Finding a grip on a helical regulator: a design walk through one antibody interface

The surface at stake is a patch of helices with the loops that join and flank them, and it offers a binder greasy spots ringed by charged side chains. It belongs to a LuxR family transcriptional regulator from Chitinophagaceae, or perhaps one domain of it; such proteins typically grip DNA through a helix-turn-helix. The binder is an antibody Fv with two chains, VH and VL. Every structure here was modelled, and every verdict on binding was computed from those models, not measured at the bench.

Target sequence: MQTTATNRIETSLSSLSPREVEILYWIAEGKGSKEIAATLHLSVHTVQKHTKNIYRKLDVHNKIEALNKTKWLIASLYRNRN

Starting design, VH then VL: VH: EVQLVESGGGLVQPGGSLRLSCAASGFTSNNDVMNWVRQAPGKGLEWVANIGSNPSLTYYVDSVRGRFTISRDNAKNSLYLQMNSLRAEDTAVYYCARLQYYDDGDDETEYIYWGQGTLVTVSS VL: DIQMTQSPSTLSASVGDRVTITCRASQSVYSSLAWYQQKPRKAPKLLIYKASSLESGVPSRFSGSGSGTEFTLTISSLQPDDFATYYCQQSEYVEWTFGGGTKVEIK

Residues are numbered sequentially along each chain. In the starting model, VH reached the target's charged rim through Glu108, which formed a salt bridge with target Arg19, and Asp107, which paired with target Lys49. VH Asn31 hydrogen-bonded to Arg19 and to the backbone of Leu40. VH Leu57 lay against target Glu22, Tyr25 and Leu77. On the other chain, VL Glu92 paired with target Lys57, while VL Val94 nestled against target Leu13, Pro18 and Val21.

1. The swaps were VH Tyr59Ile in CDR-H2, with VL Glu92Tyr and Tyr93Asp in CDR-L3. Predicted affinity fell sharply, and the starting design remained the best design so far. Before the swaps, VH Tyr59 lay on target Leu13, VL Glu92 held its salt bridge with Lys57, and VL Tyr93 rested on Ser14 and Ser15. The variant's pose could not be trusted, so its new contacts are unknown. Losing the negative charge opposite Lys57 probably hurt, but three swaps moved together and the blame cannot be divided.

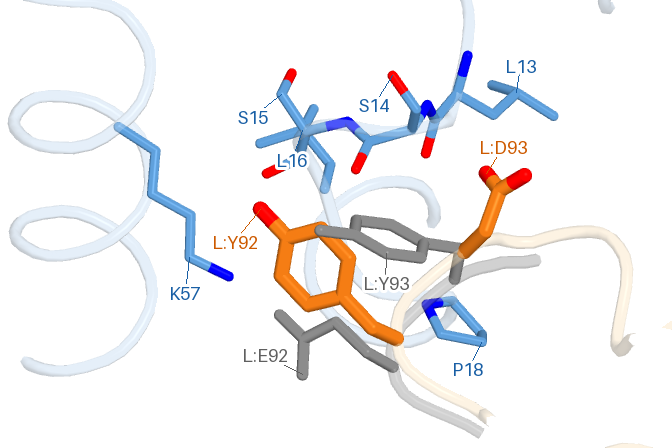
VL Glu92Tyr and Tyr93Asp laid onto the earlier design's pose, with target residues including Ser14, Ser15 and Lys57; the old side chains are gray, the new ones orange and the target's residues blue. Dashes in these pictures mark polar contacts in a single prediction; some don't hold up in repeat predictions, and the text doesn't count them.

2. Here a single swap was made in CDR-H3: VH Glu108Asn. The variant was predicted to bind more weakly, so it was dropped. Glu108 had formed a salt bridge with target Arg19, a hydrogen bond with His50 and a contact with Leu42. No reliable pose came back for Asn108. The likely reason is charge: asparagine is neutral and cannot form a salt bridge with Arg19.

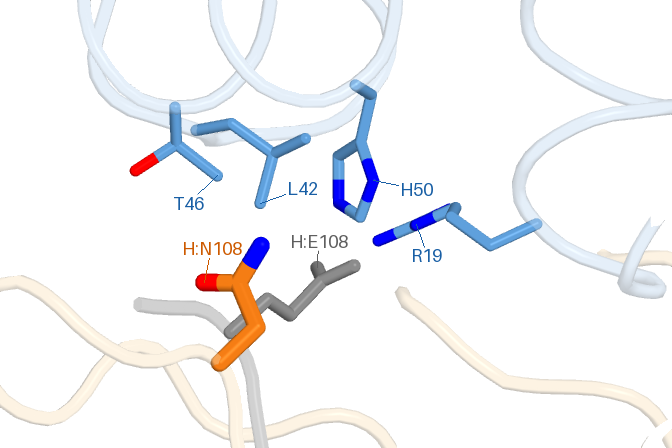
VH Glu108Asn laid onto the earlier design's pose, with target Arg19, Leu42, Thr46 and His50.

3. Three VH swaps came together: Val33Phe in CDR-H1, Asn54Pro in CDR-H2 and Gly105Tyr in CDR-H3. Predicted binding was stronger, and this became the best design so far. Phe33 now lay on target Pro18 and Glu22, where Val33 had made no steady contact. Pro54 settled against Glu22, Tyr25 and Trp26, which Asn54 had only grazed. Tyr105 found no steady partner. Some hydrogen bonds disappeared, including Ser53 to Glu22, so the added nonpolar contact may have outweighed them. The three swaps were not tested apart.

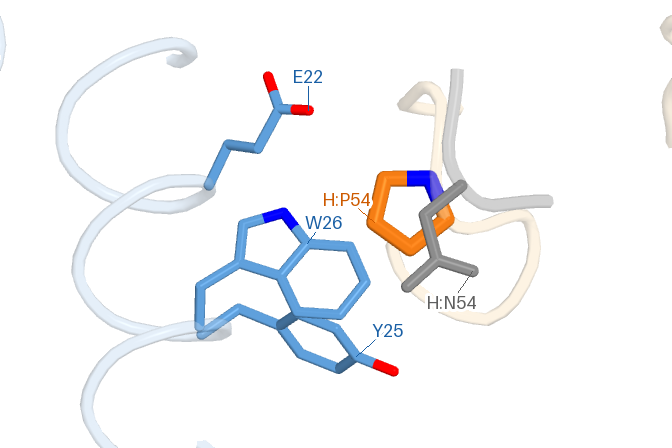
VH Asn54Pro beside target Glu22, Tyr25 and Trp26.

4. The next swaps were VH Leu99Val and Tyr101Trp in CDR-H3, plus VL Glu92Tyr in CDR-L3. The result underperformed badly in silico, and the best design so far was kept. Leu99 had rested on target Pro18. Tyr101 had lain against Arg19 and hydrogen-bonded to its backbone, and VL Glu92 had paired with Lys57. The variant gave no dependable pose. Tyrosine at VL 92 again removed the charge facing Lys57, a plausible cost, though the other two swaps may share it.

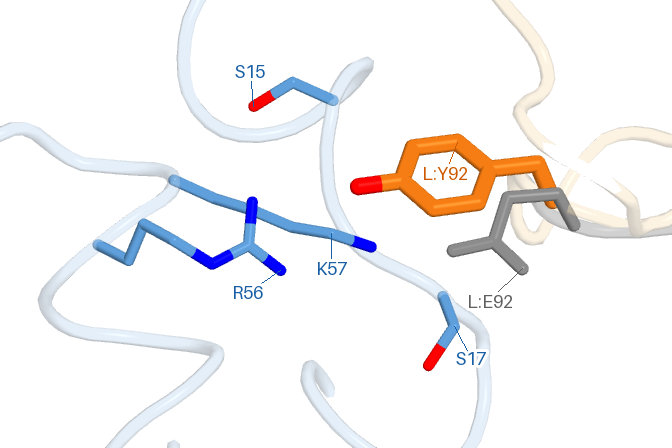
VL Glu92Tyr laid onto the earlier design's pose, with target residues including Ser15, Ser17 and Lys57.

5. VH Asp103Glu, in CDR-H3, was tried alone. Predicted affinity was essentially unchanged, so the best design so far stood. Asp103 had touched target Leu42. Glu103 kept that contact and added Ser43, with hydrogen bonds to Ser43, its backbone and Thr46. The longer side chain carries the same charge and probably reached further, yet the modelled contacts do not explain why these additions brought no predicted gain.

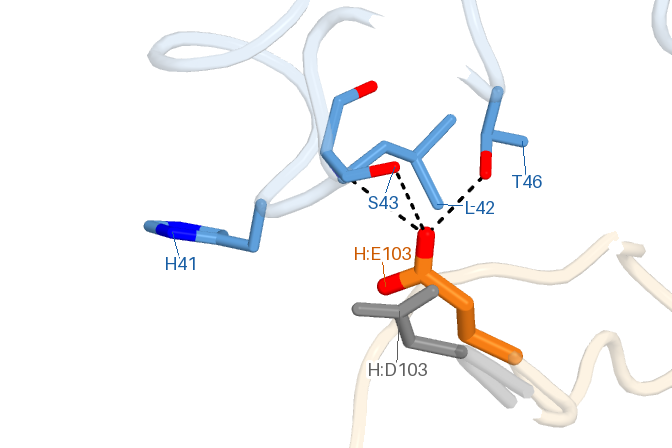
VH Asp103Glu beside target His41, Leu42, Ser43 and Thr46.

6. Three VH swaps followed: Phe33Leu in CDR-H1, with Gly52Phe and Thr58Ile in CDR-H2. The trio outperformed its parent in silico and became the best design so far. Leu33 kept target Pro18 but let go of Glu22. Phe52 covered both, where Gly52 had made no steady contact. Ile58 merely skimmed the loop from Thr4 to Asn7. The binder also shifted, and Pro54 lost Glu22 and Tyr25. The new aromatic ring at 52 may have helped, but the shared outcome does not isolate it.

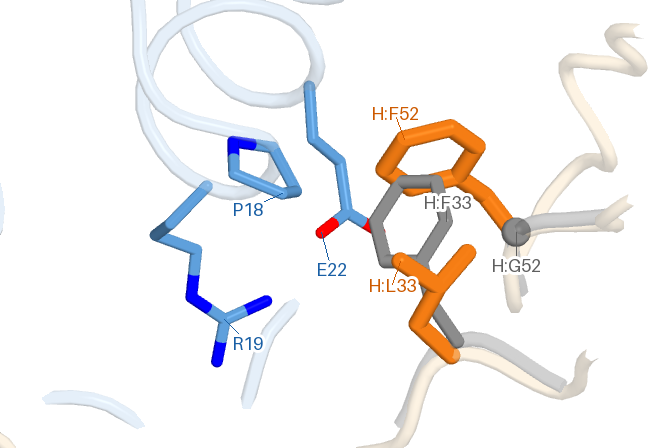
VH Phe33Leu and Gly52Phe beside target Pro18, Arg19 and Glu22.

7. In CDR-H3, VH Tyr105Leu was the only swap. It made no real difference to predicted binding, and the best design so far was retained. Tyr105 had reached target Ser43 and Thr46 through backbone hydrogen bonds, not through its ring. Leu105 made no steady contact, while the backbone of neighboring Asp106 gained a hydrogen bond to Lys49. That exchange may explain the near-tie.

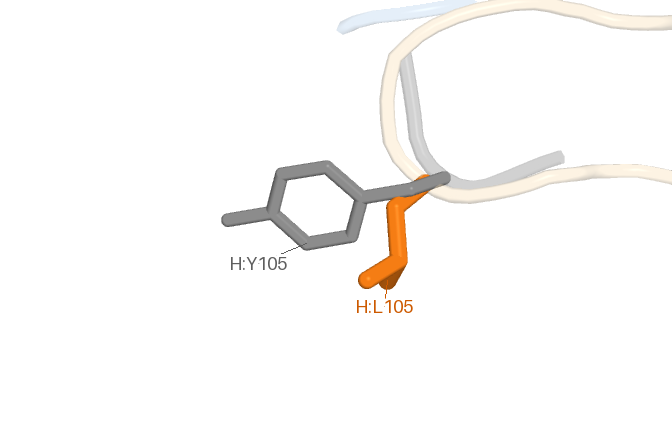
VH Tyr105Leu, with no target residue close enough to be drawn.

8. This step combined VH Leu57Tyr in CDR-H2 with VL Tyr30Phe in CDR-L1 and VL Glu95Ser in CDR-L3. Predicted binding was far weaker, and the swaps were discarded. Leu57 had lain against target Tyr25, whereas VL Tyr30 and Glu95 had only brushed Lys57 and Ile9. With no trustworthy pose for the variant, the contacts cannot say which swap did the harm. The bulkier ring at 57 is one suspect, no more.

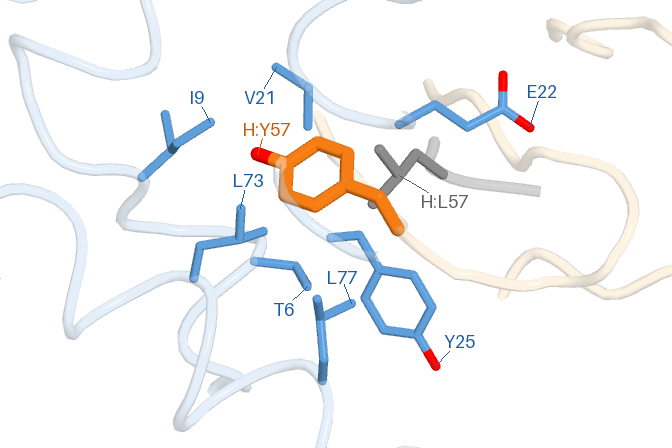
VH Leu57Tyr beside target residues including Glu22, Tyr25 and Leu77.

9. VH Asp106Phe, again in CDR-H3, stood alone. It came out level with the best design so far, which was left in place. Asp106 had sat loosely near target His45, Thr46 and Lys49; Phe106 stayed near Lys49 only. Elsewhere, Ile58 gained a backbone-to-backbone hydrogen bond with Thr6. Since the original side chain had held the target lightly, there was probably little to lose.

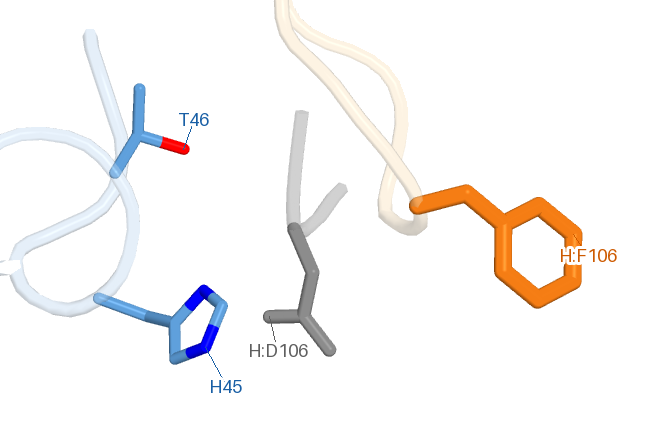
VH Asp106Phe beside target His45 and Thr46.

10. VH Ile58Thr, in CDR-H2, restored the residue found in the starting design. Predicted affinity rose, and this became the best design so far. Ile58 had skimmed target residues Thr4 to Asn7, and Thr58 made no steady contact at all. The gains lay nearby: Pro54 regained Glu22 and Tyr25, and Ser56 formed a hydrogen bond with Tyr25. VL Val94 did lose Val21. The benefit therefore seems to have been indirect, through the neighbors in the same loop.

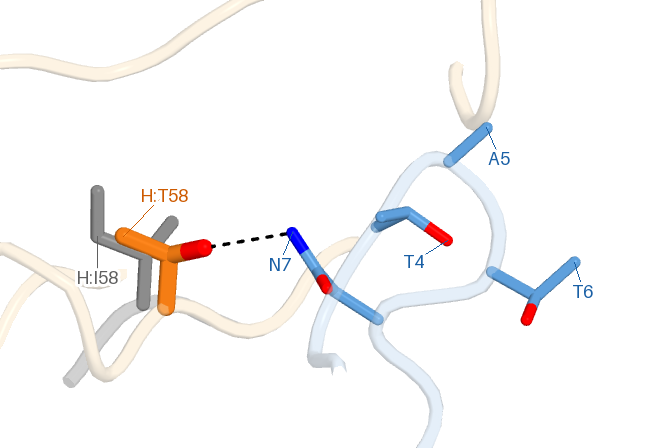
VH Ile58Thr beside target Thr4, Ala5, Thr6 and Asn7.

11. The VH swaps were Phe52Trp in CDR-H2, with Tyr101Phe and Glu108Arg in CDR-H3. The variant was predicted to bind much more weakly and was set aside. Phe52 had covered target Pro18 and Glu22, Tyr101 had lain on Arg19, and Glu108 had formed a salt bridge with that same arginine. The new pose was unreliable. Arg108 would place positive charge near positive Arg19, a likely penalty, though the other swaps could have contributed.

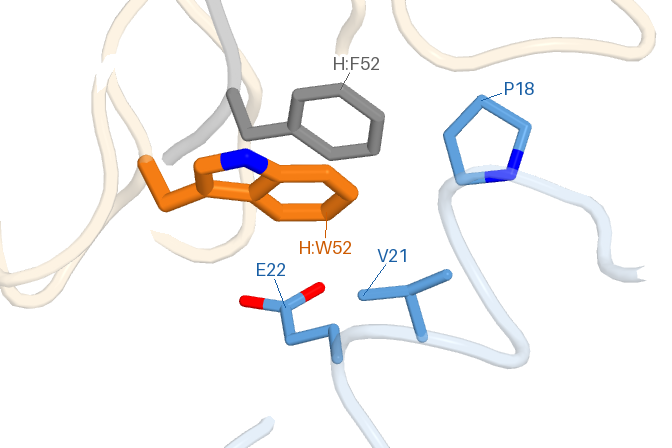
VH Phe52Trp beside target Pro18, Val21 and Glu22.

12. In CDR-L3, VL Val94Ser was tested by itself. Predicted affinity fell, and the best design so far held its place. Val94 had rested on target Ile9 and Pro18; Ser94 only grazed Pro18. VH Asp106 also lost its hydrogen bond to Ser43. Serine is smaller and polar, so it was probably a poor match for this nonpolar spot.

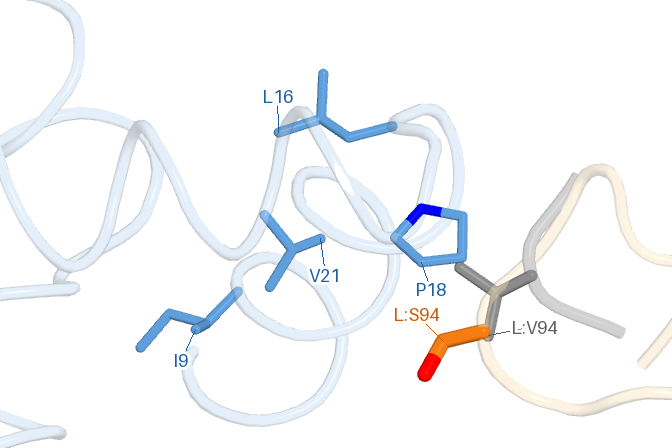
VL Val94Ser beside target Ile9, Leu16, Pro18 and Val21.

13. VH Phe52Ile in CDR-H2 and Asp106Gln in CDR-H3 were joined by VL Tyr93His in CDR-L3. Together they underperformed heavily in silico, leaving the best design so far unchanged. Ile52 still touched target Pro18 and Glu22 and added Val21. His93 gained a hydrogen bond to the backbone of Ser14. But the binder shifted: Gln106 lost its hydrogen bonds to Ser43 and Lys49, Ser56 lost Tyr25, and Leu57 lost Tyr25 too. Those losses may have outweighed the gains, with no single swap to blame.

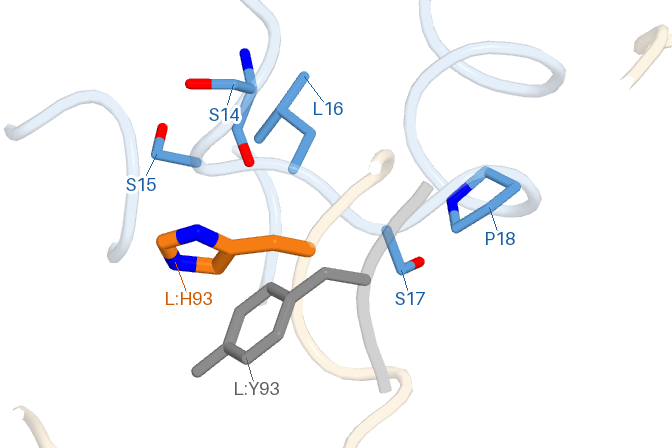
VL Tyr93His beside target residues including Ser14, Ser15 and Pro18.

14. Three VH swaps were made: Phe52Gly and Pro54Asn in CDR-H2, and Glu108Asp in CDR-H3. Predicted binding was much weaker, so none was kept. The first two restored residues from the starting design, giving up side chains that had covered target Pro18, Glu22, Tyr25 and Trp26. Asp108 kept the negative charge on a shorter side chain. The pose was not dependable, but the loss of nonpolar cover is a reasonable suspect.

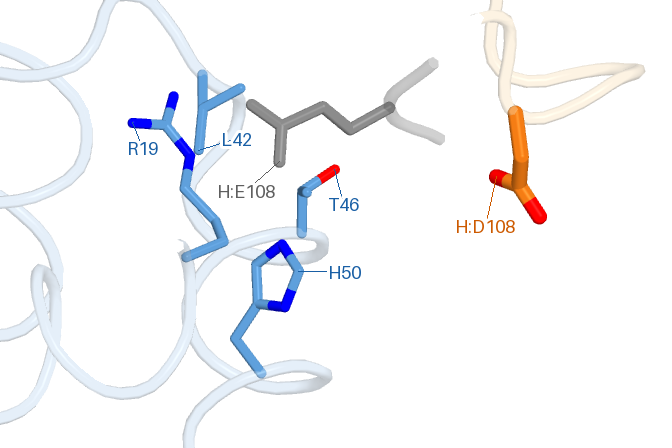
VH Glu108Asp laid onto the earlier design's pose, with target Arg19, Leu42, Thr46 and His50.

15. VH Tyr59Leu, in CDR-H2, was the sole swap. Predicted affinity dropped steeply, and the best design so far was kept. Tyr59 had lain on target Arg8 and Ile9, while Leu59 only skimmed Leu13. The binder moved: Pro54 lost Glu22 and Tyr25, and Ser56 lost its hydrogen bond to Tyr25, although Pro55 picked up Tyr25 and Trp26. Leucine lacks tyrosine's large aromatic ring, which probably cost it the earlier contacts.

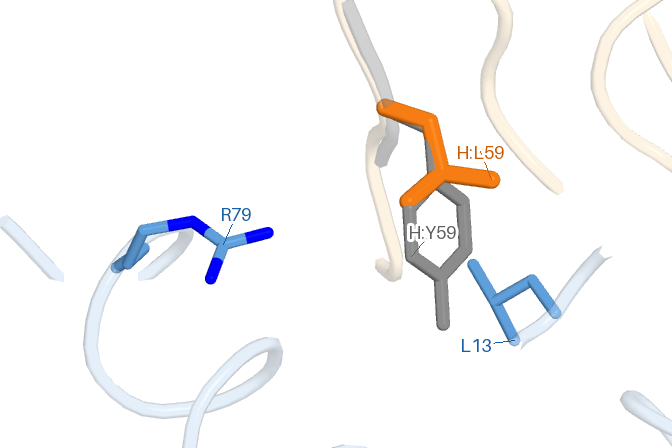
VH Tyr59Leu, with the old binder laid onto the new pose, beside target Leu13 and Arg79.

16. The swaps here were VH Asn31Leu in CDR-H1, Tyr59Lys in CDR-H2 and Asp106Ile in CDR-H3. The variant was predicted to bind far more weakly and went no further. Asn31 had hydrogen-bonded to target Arg19 and to the backbone of Leu40; Leu31 instead lay on Leu40 and His41. Lys59 left Arg8 and Ile9 for Tyr78. Ile106 kept only the backbone hydrogen bond to Lys49. Nonpolar Leu31 could not replace the lost side-chain hydrogen bonds, a probable part of the cost.

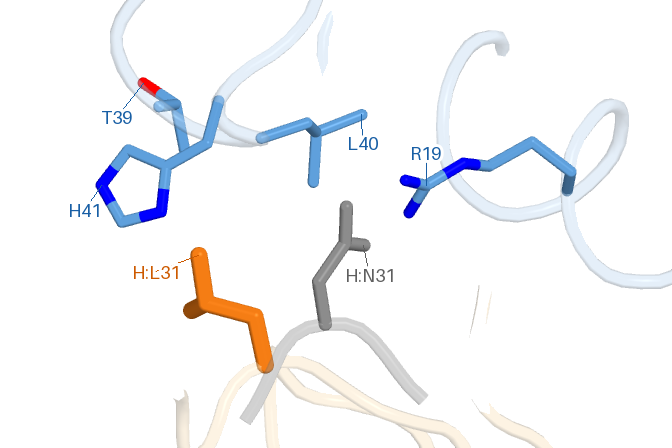
VH Asn31Leu beside target Arg19, Thr39, Leu40 and His41.

17. VH Tyr59Trp in CDR-H2 and Asp106Asn in CDR-H3 were paired with VL Tyr93Arg in CDR-L3. Predicted binding was weaker, and the best design so far stayed as it was. Trp59 kept target Ile9 and added Val21 but lost Arg8. Asn106 gave up its firm contacts with Ser43, His45 and Lys49. Arg93 held Ser15 and gained Ser14. The loss around 106 may have mattered, but the mixed contacts settle nothing.

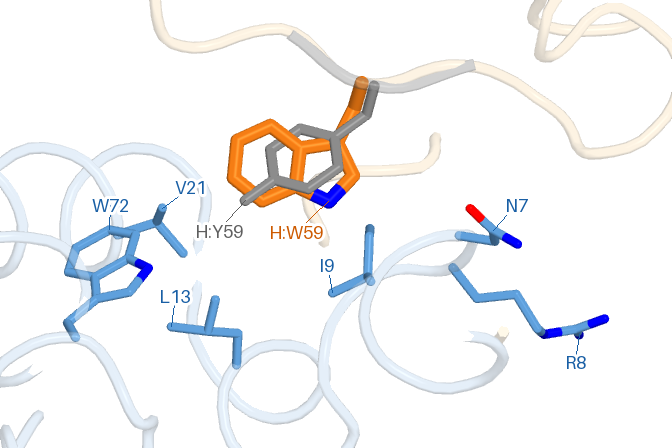
VH Tyr59Trp beside target residues including Arg8, Ile9 and Val21.

The overall best was the design from step 10. It differed from the start by four VH swaps, Val33Leu, Gly52Phe, Asn54Pro and Gly105Tyr, and its predicted binding was far stronger.

Final design, VH then VL: VH: EVQLVESGGGLVQPGGSLRLSCAASGFTSNNDLMNWVRQAPGKGLEWVANIFSPPSLTYYVDSVRGRFTISRDNAKNSLYLQMNSLRAEDTAVYYCARLQYYDDYDDETEYIYWGQGTLVTVSS VL: DIQMTQSPSTLSASVGDRVTITCRASQSVYSSLAWYQQKPRKAPKLLIYKASSLESGVPSRFSGSGSGTEFTLTISSLQPDDFATYYCQQSEYVEWTFGGGTKVEIK

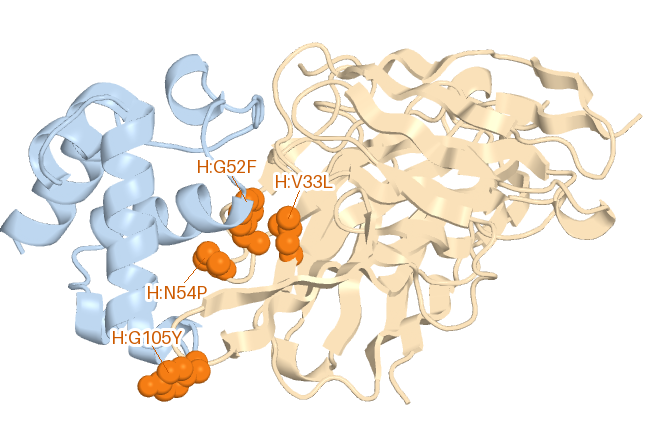
The whole final complex, with the target in pale blue, the binder in pale orange and the side chains that differ from the start as orange spheres.

What did this target want from a binder? The predictions favored nonpolar cover over target Pro18 and the neighboring helix. VH Leu33, Phe52 and Pro54 supplied it, although each arrived in company, so their separate shares remain open. VL Val94 belonged to the same patch, and the lone swap to serine argued for keeping a nonpolar side chain there.

VH Tyr59 was best left as tyrosine: leucine alone was costly, and isoleucine, lysine and tryptophan all appeared in losing combinations. At VH 58, threonine was favored over isoleucine even without a steady contact of its own.

Around the rim, charge had to match. The predictions favored glutamate at VH 108, facing target Arg19; neutral asparagine alone weakened predicted binding, while arginine and aspartate failed only in company. Keeping VL Glu92 opposite target Lys57 also looked prudent, as did keeping VH Asn31 for its hydrogen bonds, but neither was tested alone.

Some positions were forgiving. VH 103 accepted aspartate or glutamate, and VH 105 accepted tyrosine or leucine. VH 106 tolerated phenylalanine in an earlier design, before Asp106 had formed its firmer contacts.

The things to avoid, then, were small polar side chains on the nonpolar patch, lost or reversed charge opposite Arg19, and swaps in CDR-H2 that disturbed the loop. More contacts did not guarantee a better prediction, and whether any of these designs truly binds is still unknown.